The binder covers a mostly helical surface on a DUF86 domain-containing protein from Leptospira, where aliphatic side chains lie among acidic and polar ones. It is a nanobody of 126 residues, and both chains are numbered sequentially, with no antibody scheme.

Target: MDNKVQYLNQIIEIIDTKVTTFKQNKSRMHTTNYTAEKQVLTRTIEDAIKLAEDIKPVPFSLISDLKALIKQL

Starting nanobody: QVQLVESGGGPVEAGGSLRLSCAASGRTFSPYAMAWFRQAPGKEREFLSVLKWLLGRTSIADSVKGRFTMSRDPAKITVYLQMNGLKPEDTAVYYCAAKKPGGSPGLTLPEDYDDWGQGTQVTVSS

Here is the predicted structure of the unmutated complex.
Amino acid sequence: MDNKVQYLNQIIEIIDTKVTTFKQNKSRMHTTNYTAEKQVLTRTIEDAIKLAEDIKPVPFSLISDLKALIKQL
Amino acid sequence: QVQLVESGGGPVEAGGSLRLSCAASGRTFSPYAMAWFRQAPGKEREFLSVLKWLLGRTSIADSVKGRFTMSRDPAKITVYLQMNGLKPEDTAVYYCAAKKPGGSPGLTLPEDYDDWGQGTQVTVSS
């Protein structure tokens, strides 16, 4: 019944952890590592948005927050 | 259905501190947001704090800003309310609430929330 929601929650927890770590370590990263990690994280968040758009009812507040998060990276 | 259980309430002297906890049973859902409200006798439920689960970002009502802090345990669906500098006017039943993903964007009204705990009593003596 809630497999899509459960899977989305797992991806959100991954994003939560990775964004937190990325922001904490940002000042200590070499430029190439920063760019690569930002790109991977952006892609992960974009994948979560796609999954969320397929959920009923559509979690539009969560989707908006995820899009804003990409902008803040 | 998520079941929310508050704990950590009780009697405390003015100026003291308490840490409230709210645990969700059934780890099948992460909420979109979790919040603390309180209700003093003869008053309406008052919004205190909200935490959006993504990144654990918090917002605190002006009336308790500087004294109350909301946080979460990232490993489980549990939120906390750290209450410092308690005053007799903080005496109330404190409620935890959870909002599922979707629905309206509001976060500060009781009707914005889908699930509620039974509440925990905080009594601040002079």

Nothing here is measured: every structure and every effect on binding is a computed prediction. Each mutant is built on the running best and compared with it, and mutations are carried forward only where stated. Mutations are always in the binder.

We look first at Ser30Leu, in CDR1, and the prediction is enhanced binding. Serine donates or accepts a hydrogen bond at target Glu13, whereas leucine rests against target Leu8. The binder repositions, bringing its Thr28 against target Asp2. Burying nonpolar surface probably repays the lost hydrogen bond, and Leu30 is carried forward.

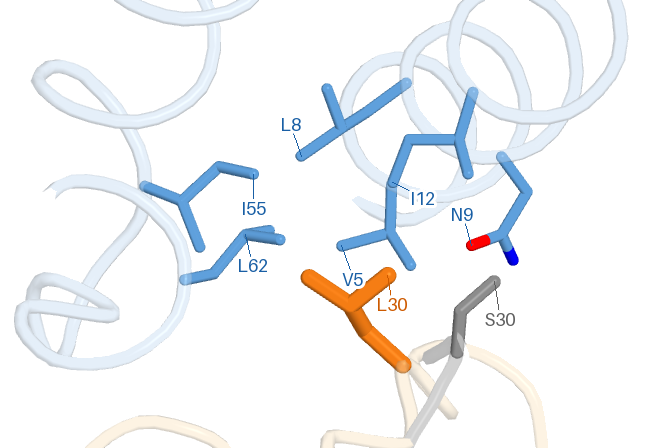
Ser30Leu near target Leu8, Asn9 and Ile12, with the old binder laid onto the new pose, the old side chain gray, the new one orange and target residues blue. In every panel, a dashed line is a polar contact in that particular model; only those that persist from model to model count as bonds in the text.

The binder bearing Pro101Tyr, in CDR3, is predicted to engage the target far less tightly than the running best. Proline lies against target Pro59 while its backbone hydrogen-bonds to target Ser61. With tyrosine, no reliable complex emerges, perhaps because the large ring does not fit there.

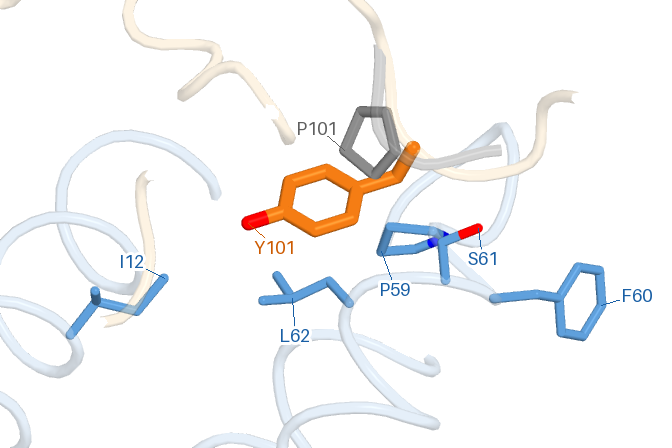
Pro101Tyr laid onto the earlier design's pose, near target Pro59, Ser61 and Leu62.

For Lys52Arg, in CDR2, the computed result is a loss in affinity. Both side chains form a salt bridge with target Asp65, and binder Leu30 even gains contact with target Ile12. The contacts do not explain the loss.

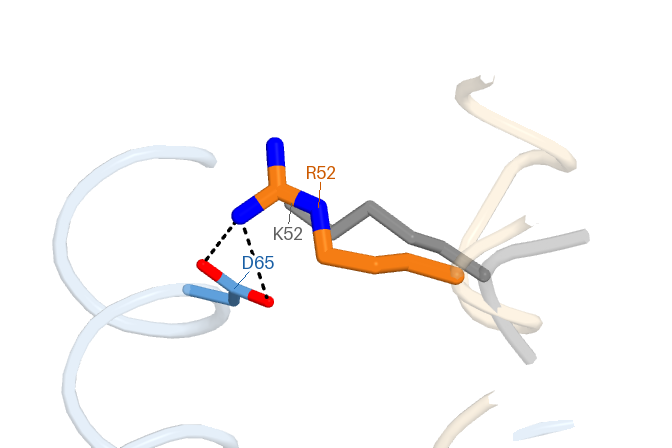
Lys52Arg beside target Asp65.

Lys52Asn/Leu54Asn is predicted to be very unfavorable for binding. The pair removes the charge that meets target Asp65 and the CDR2 leucine lying against target Asp65 and Leu66. The model cannot place this mutant with confidence, and either mutation could be responsible.

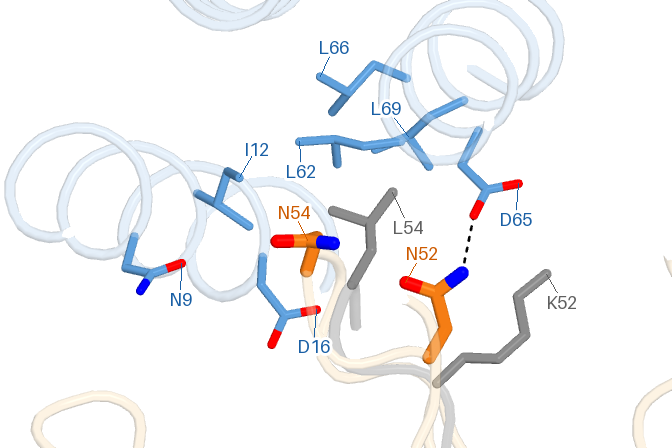
Lys52Asn/Leu54Asn with target Leu62, Asp65 and Leu66.

Next comes Leu30Phe/Pro101Ser, where the prediction is greatly reduced binding. An aromatic ring replaces the leucine on target Leu8, and a flexible serine replaces the proline by target Pro59 and Ser61. No dependable pose results, and the two effects cannot be separated.

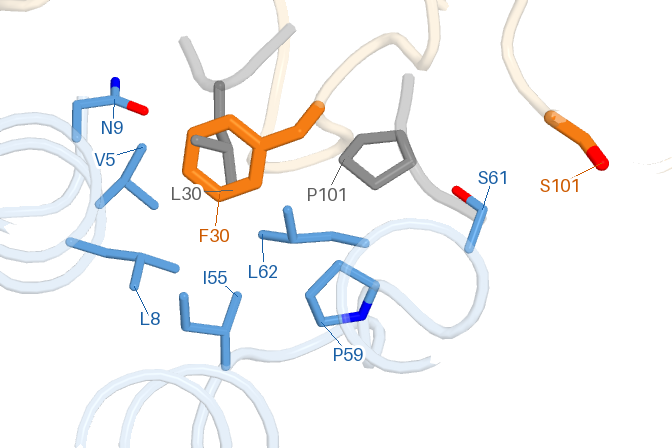
Leu30Phe/Pro101Ser with target Leu8, Pro59 and Ser61.

With Arg57Thr/Pro101Leu, the binder is expected to hold the target far more tightly. Arg57, in CDR2, sits near the like charge of target Lys23, while threonine makes no lasting contact. Leu101 gives up proline's backbone hydrogen bonds and only grazes target Leu8, Pro59 and Leu62. Binder Leu54 gains target Ile12 and Leu62, and binder Leu55 gains target Leu69. Relieved repulsion and better nonpolar packing may both contribute, so the credit belongs to the pair, which is carried forward.

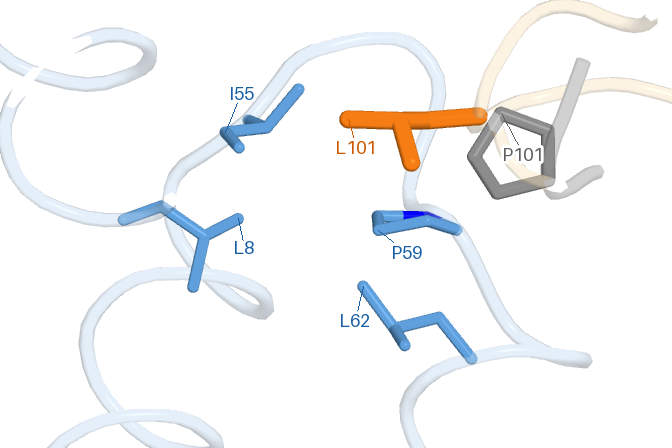
Pro101Leu among target Leu8, Ile55, Pro59 and Leu62.

Leu55His, in CDR2, shows a large computed loss in affinity. Leucine lies across target Asp16, Val19 and Leu69, with a backbone hydrogen bond to Asp16. Histidine keeps only Val19, suggesting that a flat, polar ring suits this largely aliphatic patch poorly.

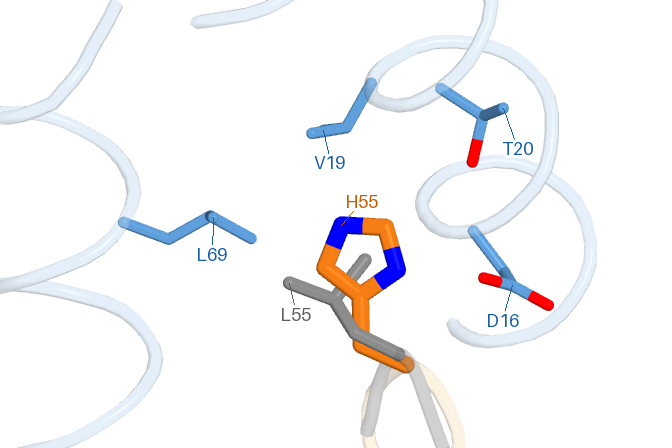
Leu55His with target Asp16, Val19 and Leu69.

The reversion Leu30Ser is modelled as strongly unfavorable. Serine exchanges packing against target Leu8 and Asn9 for a hydrogen bond to Asn9, and binder Leu54 loses target Ile12. Again, nonpolar bulk seems worth more here than a hydrogen bond.

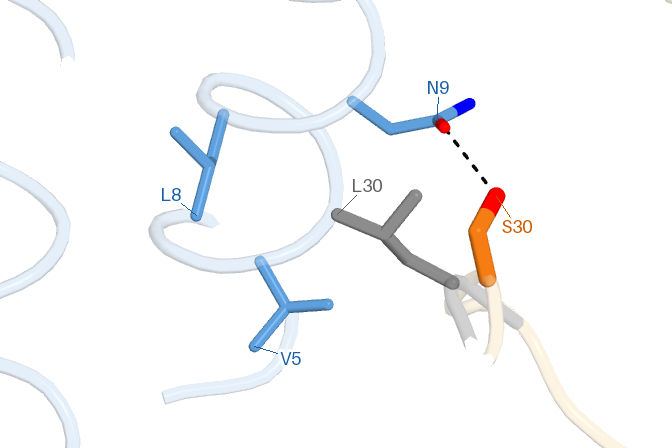
Leu30Ser near target Val5, Leu8 and Asn9.

Turning to Leu55Asp, the prediction is much weaker binding. The leucine's contacts with target Asp16, Val19 and Leu69 give way to an uncertain pose. A carboxylate would be costly to bury and would face the like charge of Asp16. As with histidine, a polar replacement appears ill-suited.

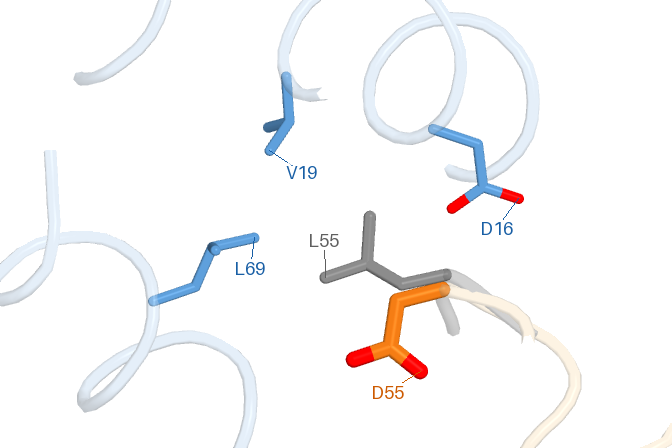
Leu55Asp laid onto the earlier design's pose, near target Asp16, Val19 and Leu69.

The binder bearing Phe29Leu, in CDR1, is predicted to grip less tightly than the running best. Phenylalanine only brushes target Asn9, and leucine settles against target Val5. However, binder Leu30 loses target Leu8, and binder Leu54 loses target Ile12 and Leu62. The cost may lie with these neighbors.

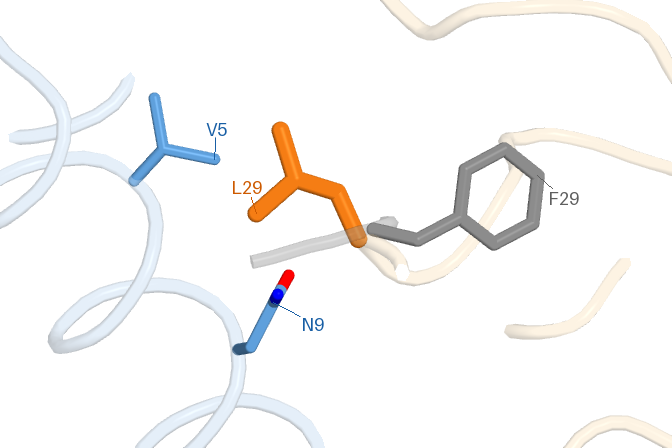
Phe29Leu with target Val5 and Asn9.

For Leu101Pro/Pro105Ala, both in CDR3, computed affinity falls steeply. Proline contacts target Pro59 without recovering its earlier hydrogen bonds, and leucine's light contacts with target Leu8 and Leu62 disappear. Position 105 skims target Ser61 either way, while binder Leu54 loses target Leu62. This fits a role for Leu101, although the alanine could also loosen the loop.

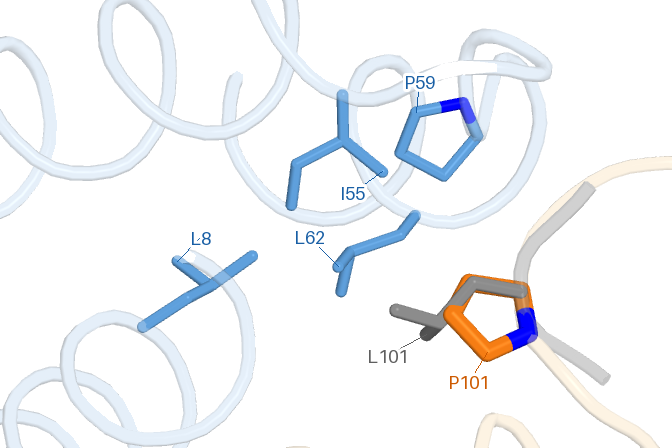
Leu101Pro among target Leu8, Ile55, Pro59 and Leu62.

Arg27Gly, in CDR1, is predicted to be about neutral for binding. Arginine makes only glancing contact with target Gln6, and glycine has no persistent partner. Binder Leu30 gains target Val5 as binder Leu54 loses target Ile12. This peripheral side chain seems to contribute little, and the running best stands.

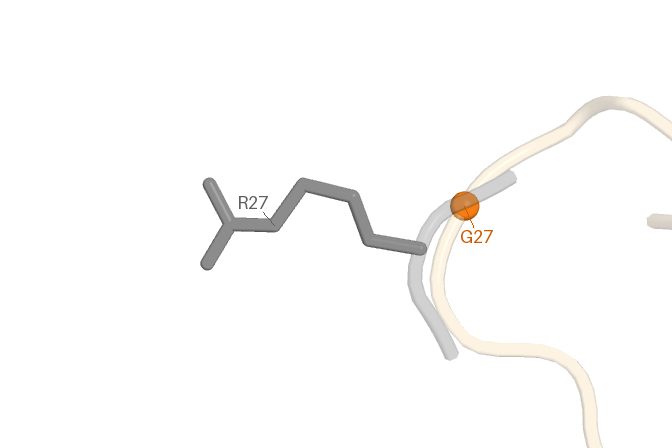
Arg27Gly, with the old binder laid onto the new pose and no target residue close enough to draw.

For Lys52His, the model calls sharply reduced binding. The salt bridge to target Asp65 becomes a hydrogen bond, plausibly because histidine is shorter and mostly uncharged. The binder moves: its Leu30 leaves target Leu8 and Asn9 for Asp16, its Trp53 hydrogen-bonds to Asp16, and its Leu54 loses target Leu62. Since arginine also falls short, both charge and shape may matter here.

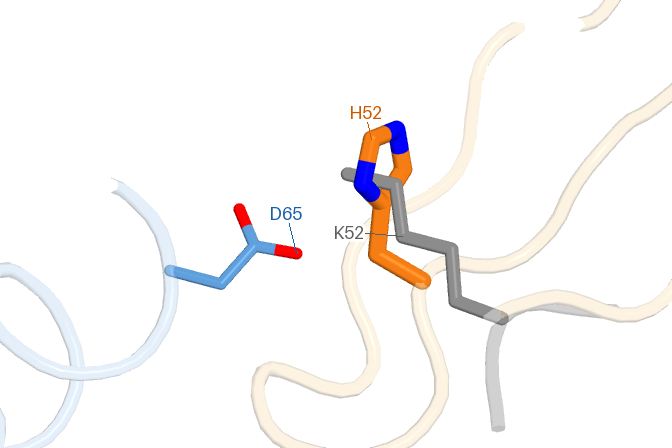
Lys52His beside target Asp65.

Carrying Tyr32Arg, in CDR1, the binder is expected to engage far less tightly. Tyrosine lies against target Ser61, Leu62 and Asp65 and hydrogen-bonds to Asp65. Arginine forms a salt bridge to Asp65 but loses that packing. In the altered pose, binder Leu30, Trp53 and Leu54 gather at target Asp16, and the leucines give up target Leu8, Asn9 and Leu62. Here the salt bridge apparently cannot replace the ring's packing.

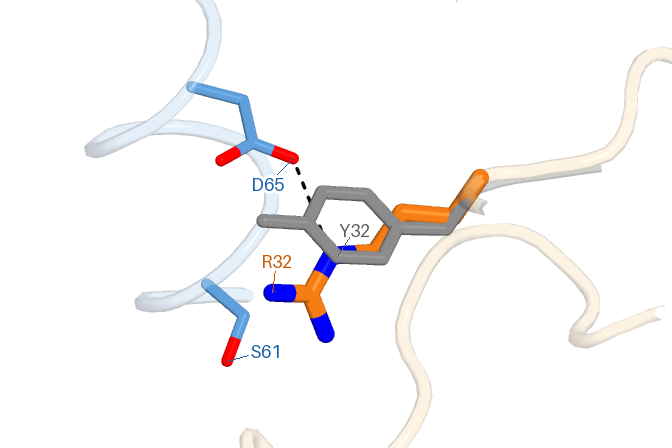
Tyr32Arg near target Ser61 and Asp65, with the old binder laid onto the new pose.

Gly102Leu, in CDR3, yields a computed gain in affinity. Glycine merely skirts target Pro57, Val58 and Pro59, whereas leucine nestles against target Val5, Ile55 and Pro59. The binder resettles, with its Phe29 on target Asn9 and its Leu30 moving from target Leu8 and Asn9 to Ile12 and Glu13. Binder Leu54 loses target Leu62, but covering the nonpolar patch probably outweighs this. Leu102 is carried forward.

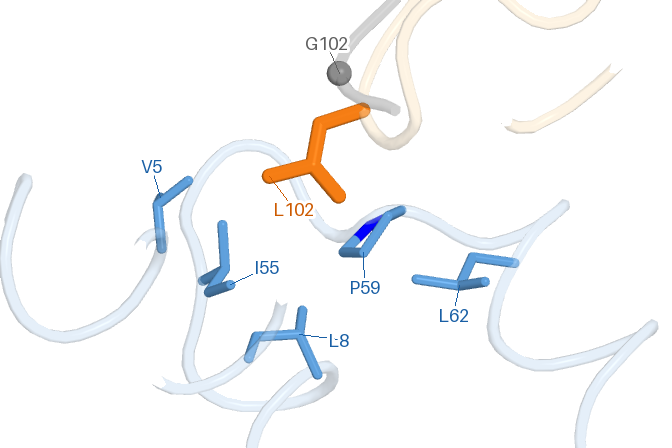
Gly102Leu among target Val5, Ile55 and Pro59, with the old binder laid onto the new pose.

Phe29Arg is modelled as roughly neutral. Arginine preserves the contact with target Asn9 and adds a salt bridge to target Glu13. Exposed ion pairs often gain little over their interactions with water, which may be the case here. Phe29 stays.

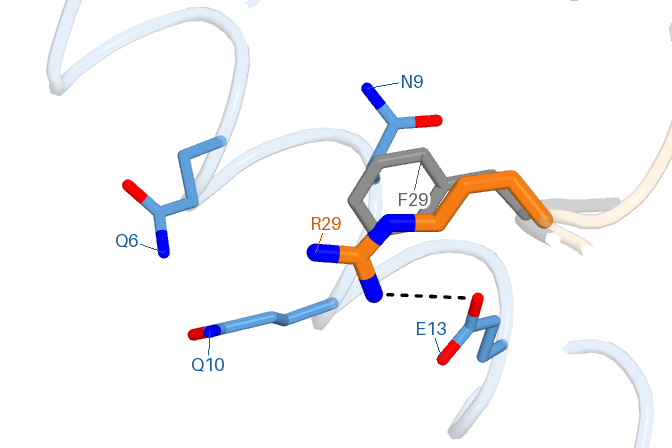
Phe29Arg with target Asn9 and Glu13.

We look at Tyr32Arg on the Leu102 background, and the prediction is enhanced binding. Arginine replaces tyrosine's hydrogen bond to target Asp65 with a salt bridge, this time staying against target Ser61 and Leu62. Binder Leu55 gains target Gln72, while binder Leu54 loses target Leu69. Only Gly102Leu distinguishes the two backgrounds, so it probably sets a pose in which arginine can supply both charge and packing. Arg32 is kept.

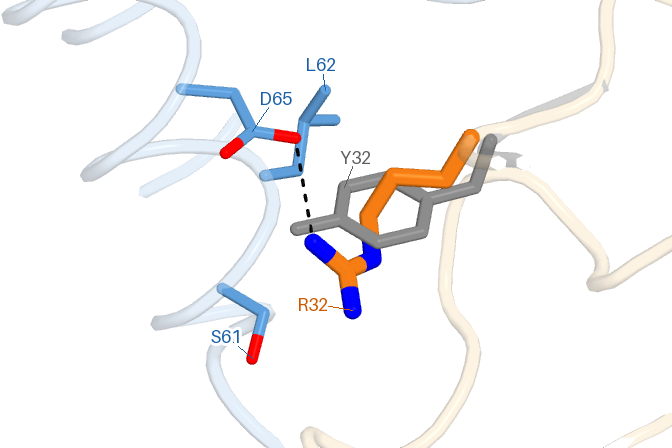
Tyr32Arg with target Ser61, Leu62 and Asp65.

The best design overall is Ser30Leu/Tyr32Arg/Arg57Thr/Pro101Leu/Gly102Leu. Its interface is confidently modelled, and it is predicted to bind far better than the start.

Final nanobody: QVQLVESGGGPVEAGGSLRLSCAASGRTFLPRAMAWFRQAPGKEREFLSVLKWLLGTTSIADSVKGRFTMSRDPAKITVYLQMNGLKPEDTAVYYCAAKKLLGSPGLTLPEDYDDWGQGTQVTVSS

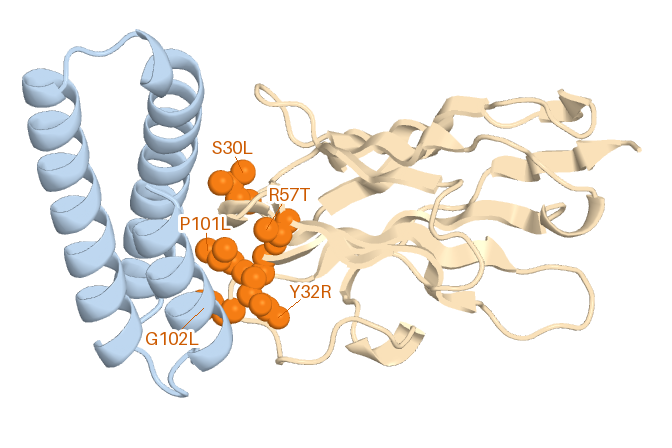
The whole final complex, with the target pale blue, the binder pale orange and side chains that differ from the start as orange spheres.

For this target, the predictions favor aliphatic packing supported by well-placed positive charges. In the final model, binder Leu30, Leu54 and Leu101 converge on target Ile12, binder Leu102 covers target Val5 and Pro59, and binder Leu55 lies along target Asp65, Ala68, Leu69 and Gln72. Target Asp16 takes a salt bridge from framework Arg72 and a hydrogen bond from binder Trp53. Target Asp65 pairs with binder Arg32, which is favored only once Leu102 is present. Lysine is preferred at binder position 52, although its salt bridge is not among the final contacts, and position 29 accepts phenylalanine or arginine beside target Asn9.

The predictions disfavor serine at binder position 30, histidine or aspartate at 55, tyrosine at 101, leucine at 29, and arginine or histidine at 52. Less certainly, they favor keeping positive charge away from target Lys23. Throughout, a new polar contact tends not to help when it costs the surrounding packing.